# Nanobody substitutions against 4a-hydroxytetrahydrobiopterin dehydratase

The target is a 4a-hydroxytetrahydrobiopterin dehydratase from Gammaproteobacteria.

Target sequence: MSENNNGDDICSETEIDKYLEKHLTYWVNEGFSICRKYKTSGWQSTLMAVNAVAYLAETCWHHPDLEISYDLVSVRFTNHDAGGVTKKDLEMATRVDQLLSWTPGGDHDSVLVDPPNNIIINR

The site comprises a loop from Asn29 to Ser33, strand residues Asp65 to Glu67, Arg76 and Phe77, a loop from Thr78 to Gly84, and an acidic stretch near the N-terminus. The binder is a 117-residue nanobody, numbered sequentially along its chain.

Starting sequence: QVQLQESGGGLVEAGGSLRLSCLGSGLTSSLIIMGWFRQAPGKEREFVASIVWSSGRTNYADSVKGRFTISRDNAKNTVYLQMSSLKPEDTAVYYCAGATRRGTIVWGQGTQVTVSS

Predicted structure:
């Protein structure tokens, strides 16, 4: 077991930028936070995305700041206690992307099918 | 709407001390985190220190722990970086930064710190 608690340590700008480039290509480094805006197909899809993210955040006990409009969900992570972006923020952003961006049609191992209308329209 | 202005940079010998100040003006109450970043020539900007406005909690990059102290004076809308035991590798342009809850970031214009050996 690591004797360091590096999950709460502020990540370097290089570490953040490399992680976003490799794993979170739609996320933006804002200095103290990282953020992605998810475009949705309308209000019902927006609310579904919000609730999915809220459930995930509560399960992981690490919560984003959310901004919502009719067809847009802005998800922002920072560690307010540490005062910047930590590895917990990067992991949460990754899990949100996996949750919201996965579809059966994009997974050749899946026997499920895509819905008639996508919930998230910008990937 | 929020403006940040650094002061206190300059030339100092290794082992010396320097205090940077960051004066906020405008809607400074919208900021939830304040901090300092630095950028040496040819290098990427790196985090130095931060202070959470509501709690006063501080955090420091490992390279400056024990040598730098961030503090604030709410009455003066000012954040300070007290730098001690300065090393040549601390040479950089130091930027004050602040962020709102929405993630809008405000950067100062920077102040040069040069540590001679």
């Amino acid at each position: 077991m690591s004797e360091n608690n590096n999950g709460d340590d502020i990540c370097s700008e290089t570490e953040i930028d490399k992680y976003l480039e490799k794993h979170l290509t739609y996320w933006v480094n804002e200095g103290f936070s990282i953020c992605r805006k998810y475009k949705t197909s309308g209000w019902q899809s927006t609310l579904m995305a919000v609730n999915a993210v809220a459930y995930l955040a509560e399960t992981c006990w690490h919560h984003p700041d959310l901004e919502i409009s009719y067809d847009l969900v802005s998800v922002r992570f920072t560690n307010h206690d540490a005062g910047g972006v930590t590895k917990k923020d990067l992991e949460m952003a990754t899990r949100v992307d996996q949750l919201l961006s996965w579809t059966p049609g994009g997974d050749h191992d899946s026997v499920l099918v895509d819905p008639p209308n996508n919930i998230i329209i910008n990937r | 709407q929020v403006q940040l202005q650094e002061s206190g940079g300059g030339l100092v010998e290794a082992g010396g001390s320097l205090r940077l100040s960051c004066l906020g003006s405008g809607l400074t109450s919208s900021l939830i985190i304040m901090g300092w970043f630095r950028q040496a020539p040819g290098k990427e900007r790196e985090f130095v220190a931060s202070i959470v406005w509501s709690s006063g909690r501080t955090n420091y990059a490992d390279s400056v722990k024990g040598r730098f102290t961030i503090s604030r004076d709410n009455a003066k809308n000012t954040v300070y970086l007290q730098m001690s035991s300065l090393k040549p590798e601390d040479t950089a342009v130091y930027y004050c930064a602040g962020a709102t809850r929405r993630g809008t970031i405000v950067w100062g214009q920077g102040t040069q710190v040069t540590v001679s050996s």

All structures and binding effects described here are computed, and none is measured. Each variant carries one binder substitution and is compared with the running best, initially the starting design, which has no reliable modelled placement on the target.

## Leucine in place of Gly103

This CDR3 substitution is predicted to be tolerated and is not kept. Neither design docks reliably, so no contacts can be compared.

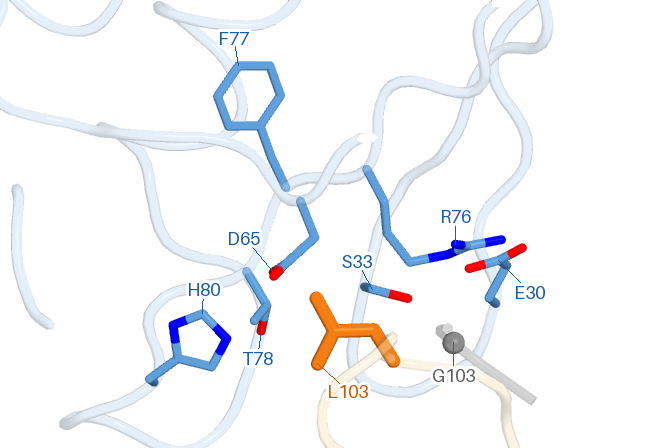
Leucine in place of Gly103 with target Asp65, Arg76 and His80, showing the old residue in gray, the new in orange and the target's in blue. Only one of the repeated predictions is pictured each time, with dashes for its possible hydrogen bonds; the discussion ignores those that don't recur across predictions.

## Glycine in place of Ala97

Removing this CDR3 methyl group leaves the ranking about level. Gly97 only grazes target Phe32, and alanine stays.

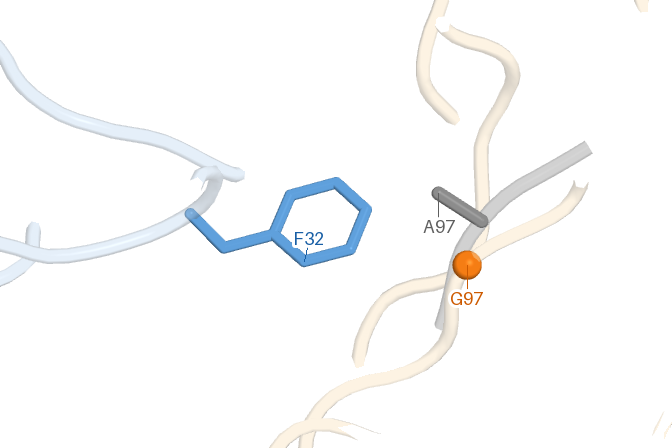
Glycine in place of Ala97, with target Phe32.

## Arginine in place of Ile105

Arginine at this CDR3 position is expected to hurt. A long, charged side chain replaces a branched hydrocarbon, but without a dependable pose the cause is unclear.

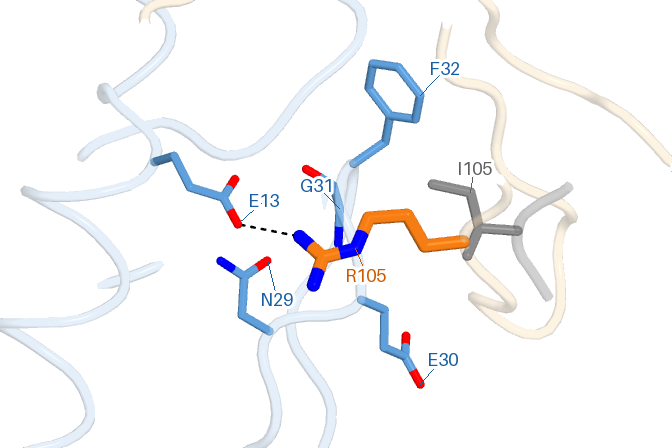
Arginine in place of Ile105, with target Glu13, Glu30 and Phe32.

## Valine in place of Ile105

Valine is predicted to be tolerated. It keeps the branching with one carbon fewer, and the docking remains uncertain.

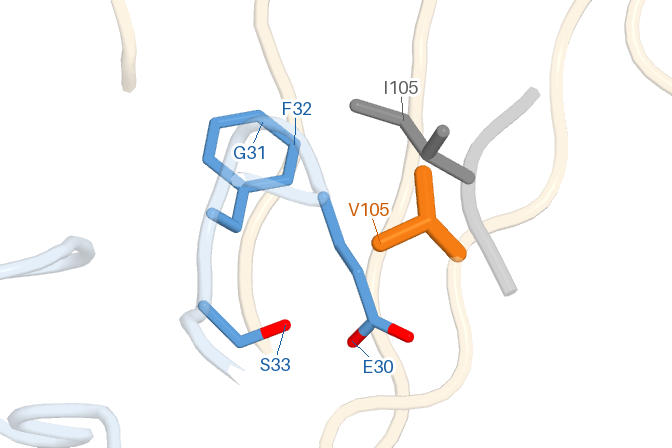
Valine in place of Ile105, with target Glu30 to Ser33.

## Leucine in place of Ile105

Leucine also ranks about level. Moving the branch point does not settle the pose, and isoleucine stays.

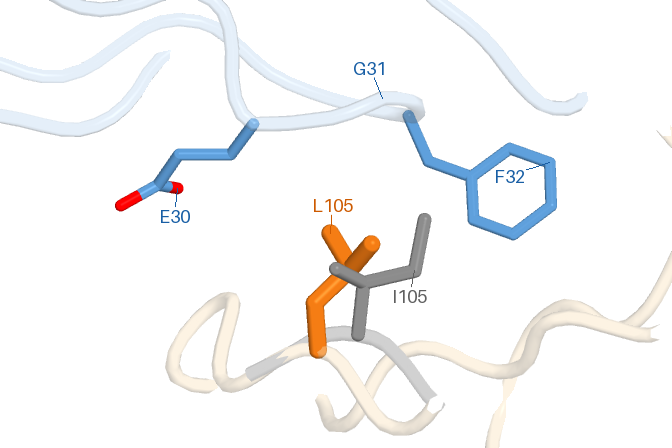
Leucine in place of Ile105, with target Glu30 to Phe32.

## Serine in place of Gly35

This CDR1 variant ranks lower. Serine adds a small polar side chain where there was none, but no trustworthy contacts explain the loss.

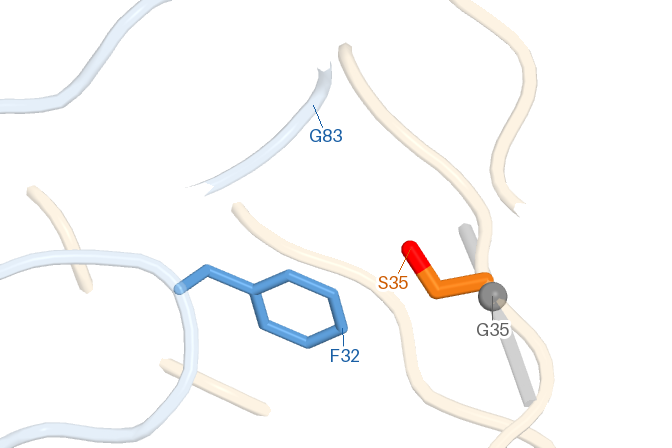
Serine in place of Gly35, with target Phe32 and Gly83.

## Tyrosine in place of Ser50

Tyrosine at this CDR2 position is predicted to be damaging. The ring may be too bulky, although the uncertain pose cannot confirm this.

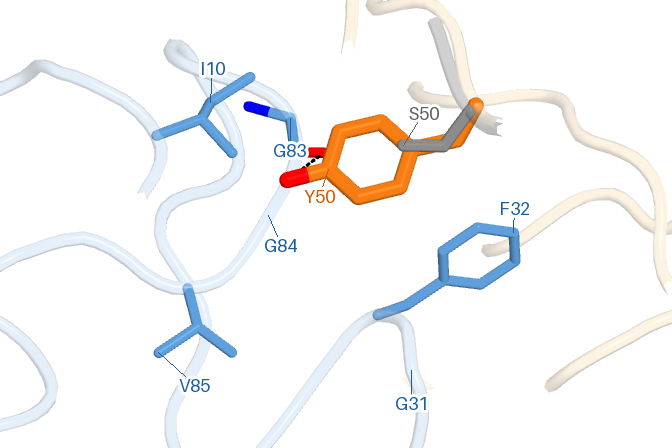
Tyrosine in place of Ser50 with target Ile10, Phe32 and Gly83, the old binder laid onto the new pose.

## Asparagine in place of Gly98

Adding an amide here in CDR3 makes little predicted difference. The placement remains unresolved, and glycine stays.

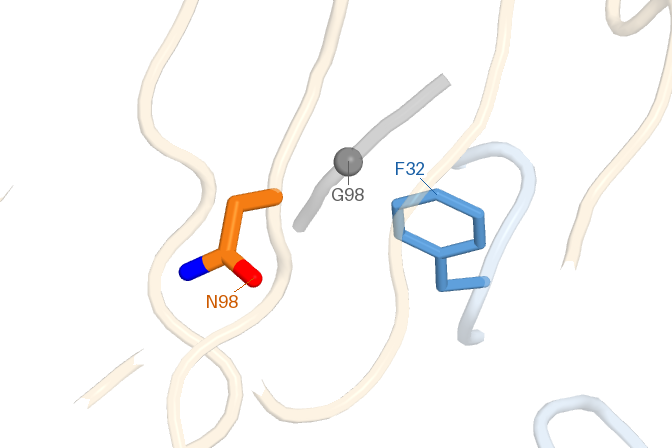
Asparagine in place of Gly98, with target Phe32.

## Valine in place of Ile32

Shortening this CDR1 side chain is predicted to be neutral. No reliable interface emerges.

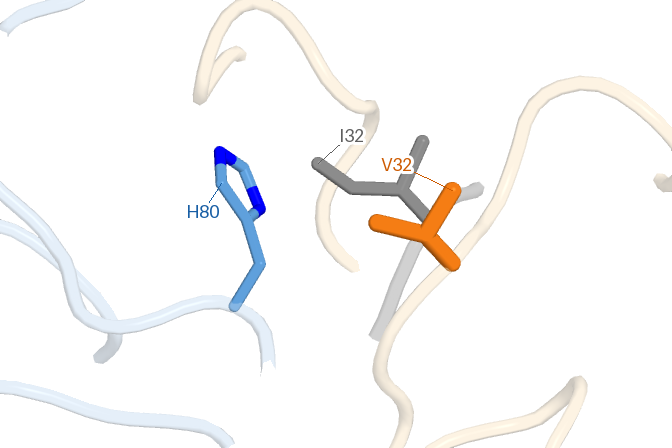
Valine in place of binder Ile32, with target His80.

## Lysine in place of Arg57

Lysine ranks about level with arginine at this CDR2 position. It preserves the positive charge and leaves the docking uncertain.

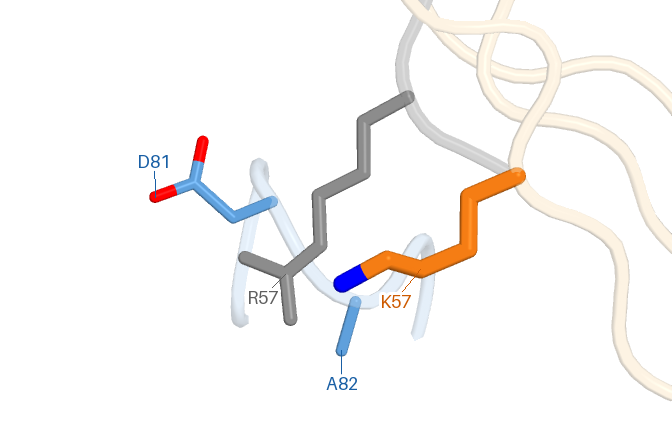
Lysine in place of Arg57, with target Asp81 and Ala82.

## Valine in place of Gly103

Valine is predicted to be tolerated but makes no consistent contact with the target. The starting design remains the running best.

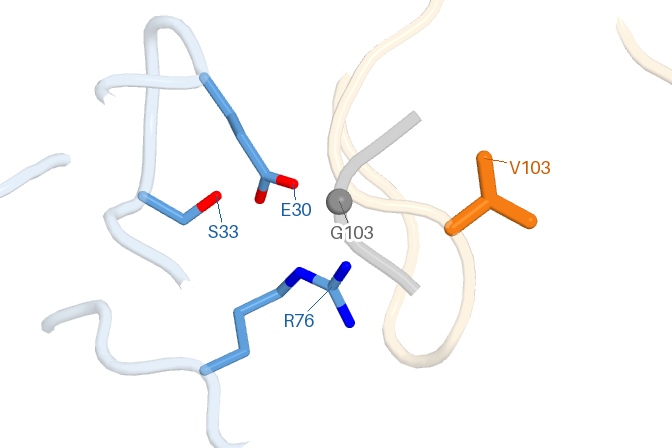
Valine in place of Gly103, with target Glu30, Ser33 and Arg76.

## Leucine in place of Ala99

This CDR3 substitution is expected to help and becomes the running best. Where the alanine design has no settled pose, Leu99 rests against target Phe32 and Thr78. Its longer hydrophobic side chain plausibly anchors the loop by covering the aromatic ring and the neighboring threonine.

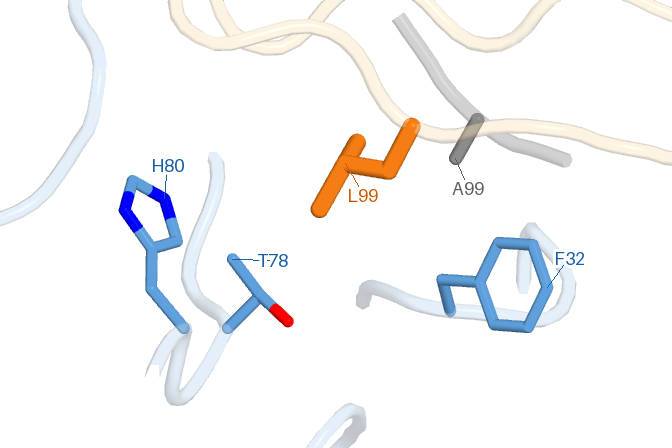
Leucine in place of Ala99, with target Phe32, Thr78 and His80.

## Tyrosine in place of Gly103, with Leu99

The tyrosine variant ranks lower and is dropped. Gly103 lies only loosely against target Asp65 and Arg76. Tyr103 hydrogen bonds to Asp65, packs against Asp65 and His80, and bonds to Arg76 through its own backbone. Binder Ser50 also gains a hydrogen bond to the target Gly83 backbone.

However, binder Arg57 loses a salt bridge with target Asp9, and Leu99 loses contact with target Thr78. In this background, the ring appears to be accommodated at the expense of existing contacts.

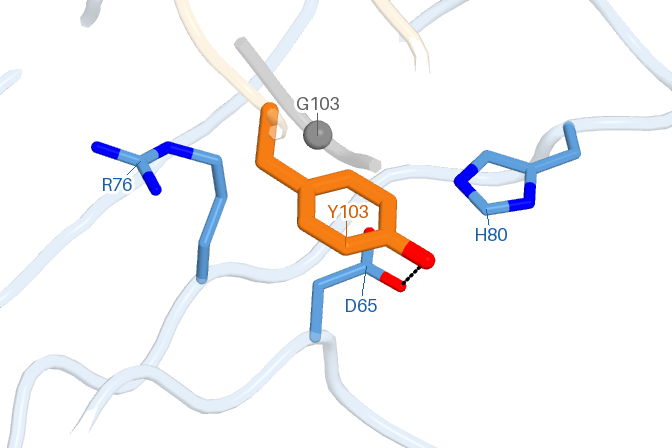
Tyrosine in place of Gly103, with target Asp65, Arg76 and His80.

## Threonine in place of Ile105

Threonine is predicted to be advantageous and joins Leu99 in the running best. Ile105 only packs against target Glu30, whereas Thr105 keeps that contact and hydrogen bonds to the backbone of Glu30 and Phe32. A hydroxyl on a short side chain probably suits this loop backbone, offering bonds that isoleucine, valine and leucine side chains cannot make.

Elsewhere, binder Ile33 meets target His80, binder Ser50 bonds to the target Gly83 backbone, and binder Arg102 forms a salt bridge with target Glu67.

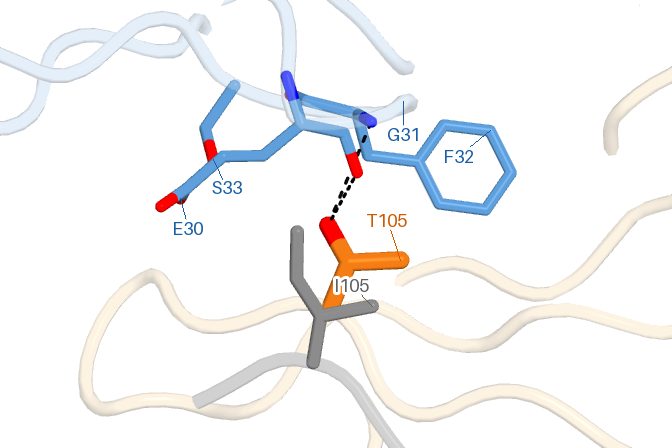
Threonine in place of Ile105, with target Glu30 to Ser33.

## Leucine in place of Gly103, with Leu99 and Thr105

Leucine is again predicted to be neutral and is not kept. It retains the backbone hydrogen bond that Gly103 now makes to target Ser33, and adds packing against Asp65, Arg76, Phe77, Thr78 and His80. Binder Arg102 switches its salt bridge from target Glu67 to Asp65, packs there, and bonds to the Leu66 backbone. Binder Ile33 loses contact with target His80, which may offset the gains.

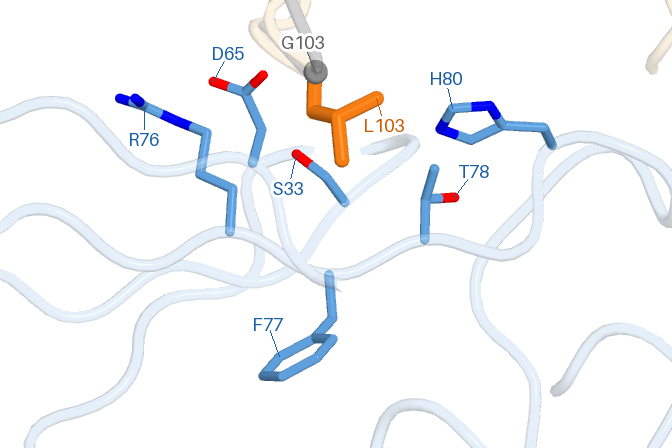
Leucine in place of Gly103, with target Ser33, Asp65, Arg76 and His80.

## Asparagine in place of Ala97

Asparagine is predicted to be severely damaging. Ala97 sits against target Phe32, and the variant no longer docks reliably. A larger, polar amide probably fits poorly against this ring, consistent with the earlier tolerance of the smaller glycine.

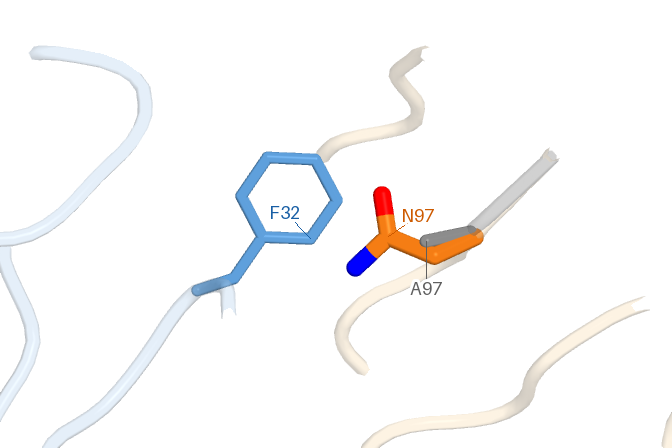
Asparagine in place of Ala97 with target Phe32, the variant laid onto the earlier design's pose.

## Tyrosine in place of Gly103, with Leu99 and Thr105

In this background tyrosine ranks higher and becomes the running best. It keeps glycine's backbone hydrogen bond to target Ser33 and spreads over Pro64, Asp65, Arg76, Phe77 and Thr78. As in the leucine variant, binder Arg102 trades target Glu67 for Asp65 and bonds to the Leu66 backbone, so that shift alone does not explain the gain.

Unlike leucine, tyrosine reaches target Pro64 and leaves binder Ile33 against target His80. Its earlier, lower-ranked variant differs only in having Ile105, which suggests that Thr105 positions the loop so the ring fits without displacing Leu99.

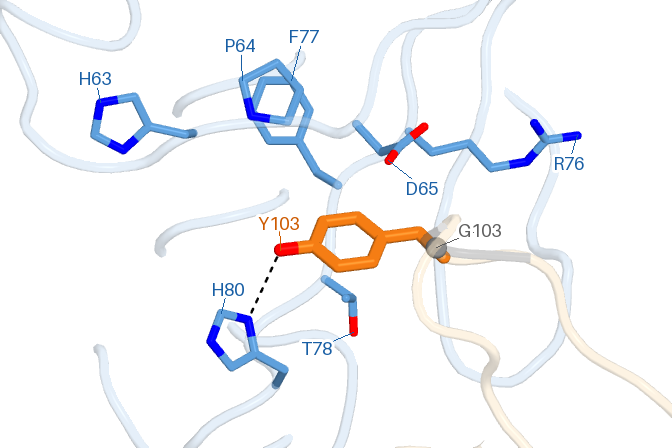
Tyrosine in place of Gly103, with target Pro64, Asp65, Arg76 and Thr78.

## Arginine in place of Thr104

This CDR3 substitution is predicted to be tolerated and is not kept. Both side chains pack against target Arg76. Arg104 adds a salt bridge with target Glu67, as does binder Arg102, but it also brings positive charge close to Arg76. Attraction and repulsion may roughly cancel.

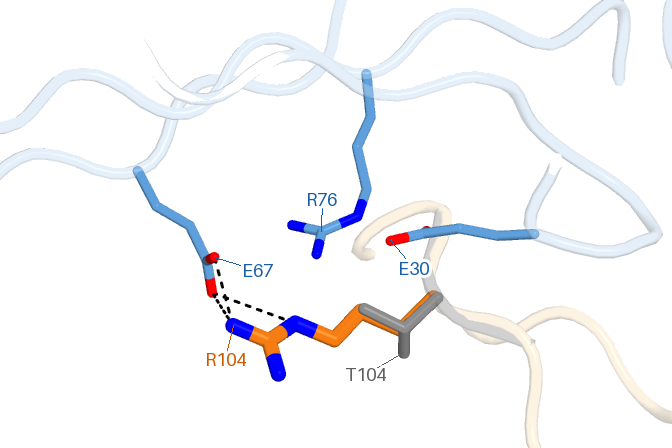
Arginine in place of Thr104, with target Glu30, Glu67 and Arg76.

## Glutamine in place of Thr105

Glutamine ranks far lower. Like threonine, it hydrogen bonds to the backbone of target Glu30 and Phe32, and it also packs against Phe32. However, binder Ile33 loses its contact with target His80, Arg57 its hydrogen bond to the target Asp8 backbone, and Arg102 its packing against target Asp65. The longer side chain may make the same bonds only by shifting the binder.

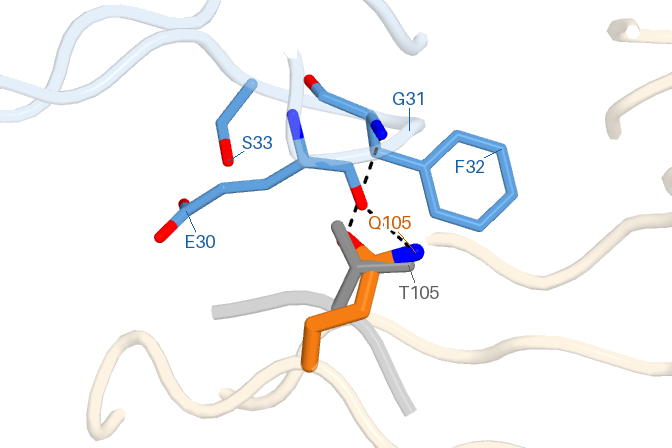
Glutamine in place of Thr105, with target Glu30 to Ser33.

## The final design

The best design overall carries Leu99, Tyr103 and Thr105, all in CDR3. It ranks far above the starting design, and its interface is modelled with confidence.

Final sequence: QVQLQESGGGLVEAGGSLRLSCLGSGLTSSLIIMGWFRQAPGKEREFVASIVWSSGRTNYADSVKGRFTISRDNAKNTVYLQMSSLKPEDTAVYYCAGLTRRYTTVWGQGTQVTVSS

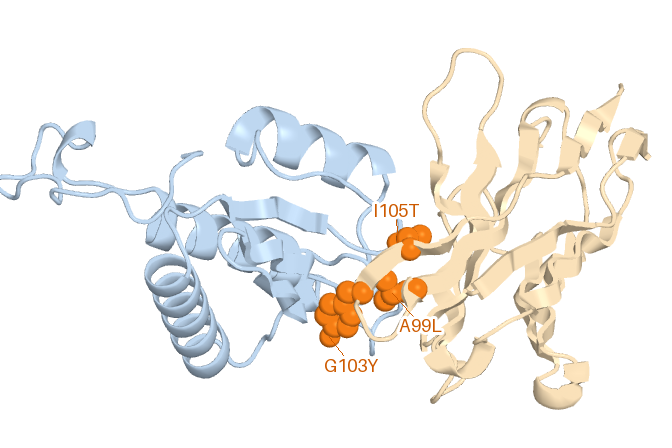
The final complex, with the target in pale blue, the binder in pale orange and side chains that differ from the start as orange spheres.

## What the predictions favor

The predictions favor a largely hydrophobic cradle around target Phe32, formed by binder Ile33, Phe37, Ser50, Ala97 and Leu99. Position 97 is best kept small, while position 99 benefits from a larger hydrophobic side chain that also reaches target Thr78. Position 105 favors a short hydroxyl side chain bonding to the target Glu30 and Phe32 backbone. With that threonine present, position 103 favors tyrosine across target Pro64, Asp65 and Arg76 to Thr78.

Around this core, binder Arg102 and framework Arg45 pair with target Asp65 and Glu13, respectively. Binder Ser50, Arg57 and Asn59 bond to the target backbone, and binder Ile32 and Ile33 cover target His80. Framework Glu44 lies near the like-charged target Asp17, a possible weakness that remains untested.

The predictions disfavor asparagine at 97, the long side chains of glutamine and arginine at 105 and, in the starting background, serine at 35 and tyrosine at 50. Extra positive charge beside target Arg76 brings no expected benefit. New contacts tend to be favored when the rest of the interface stays in place.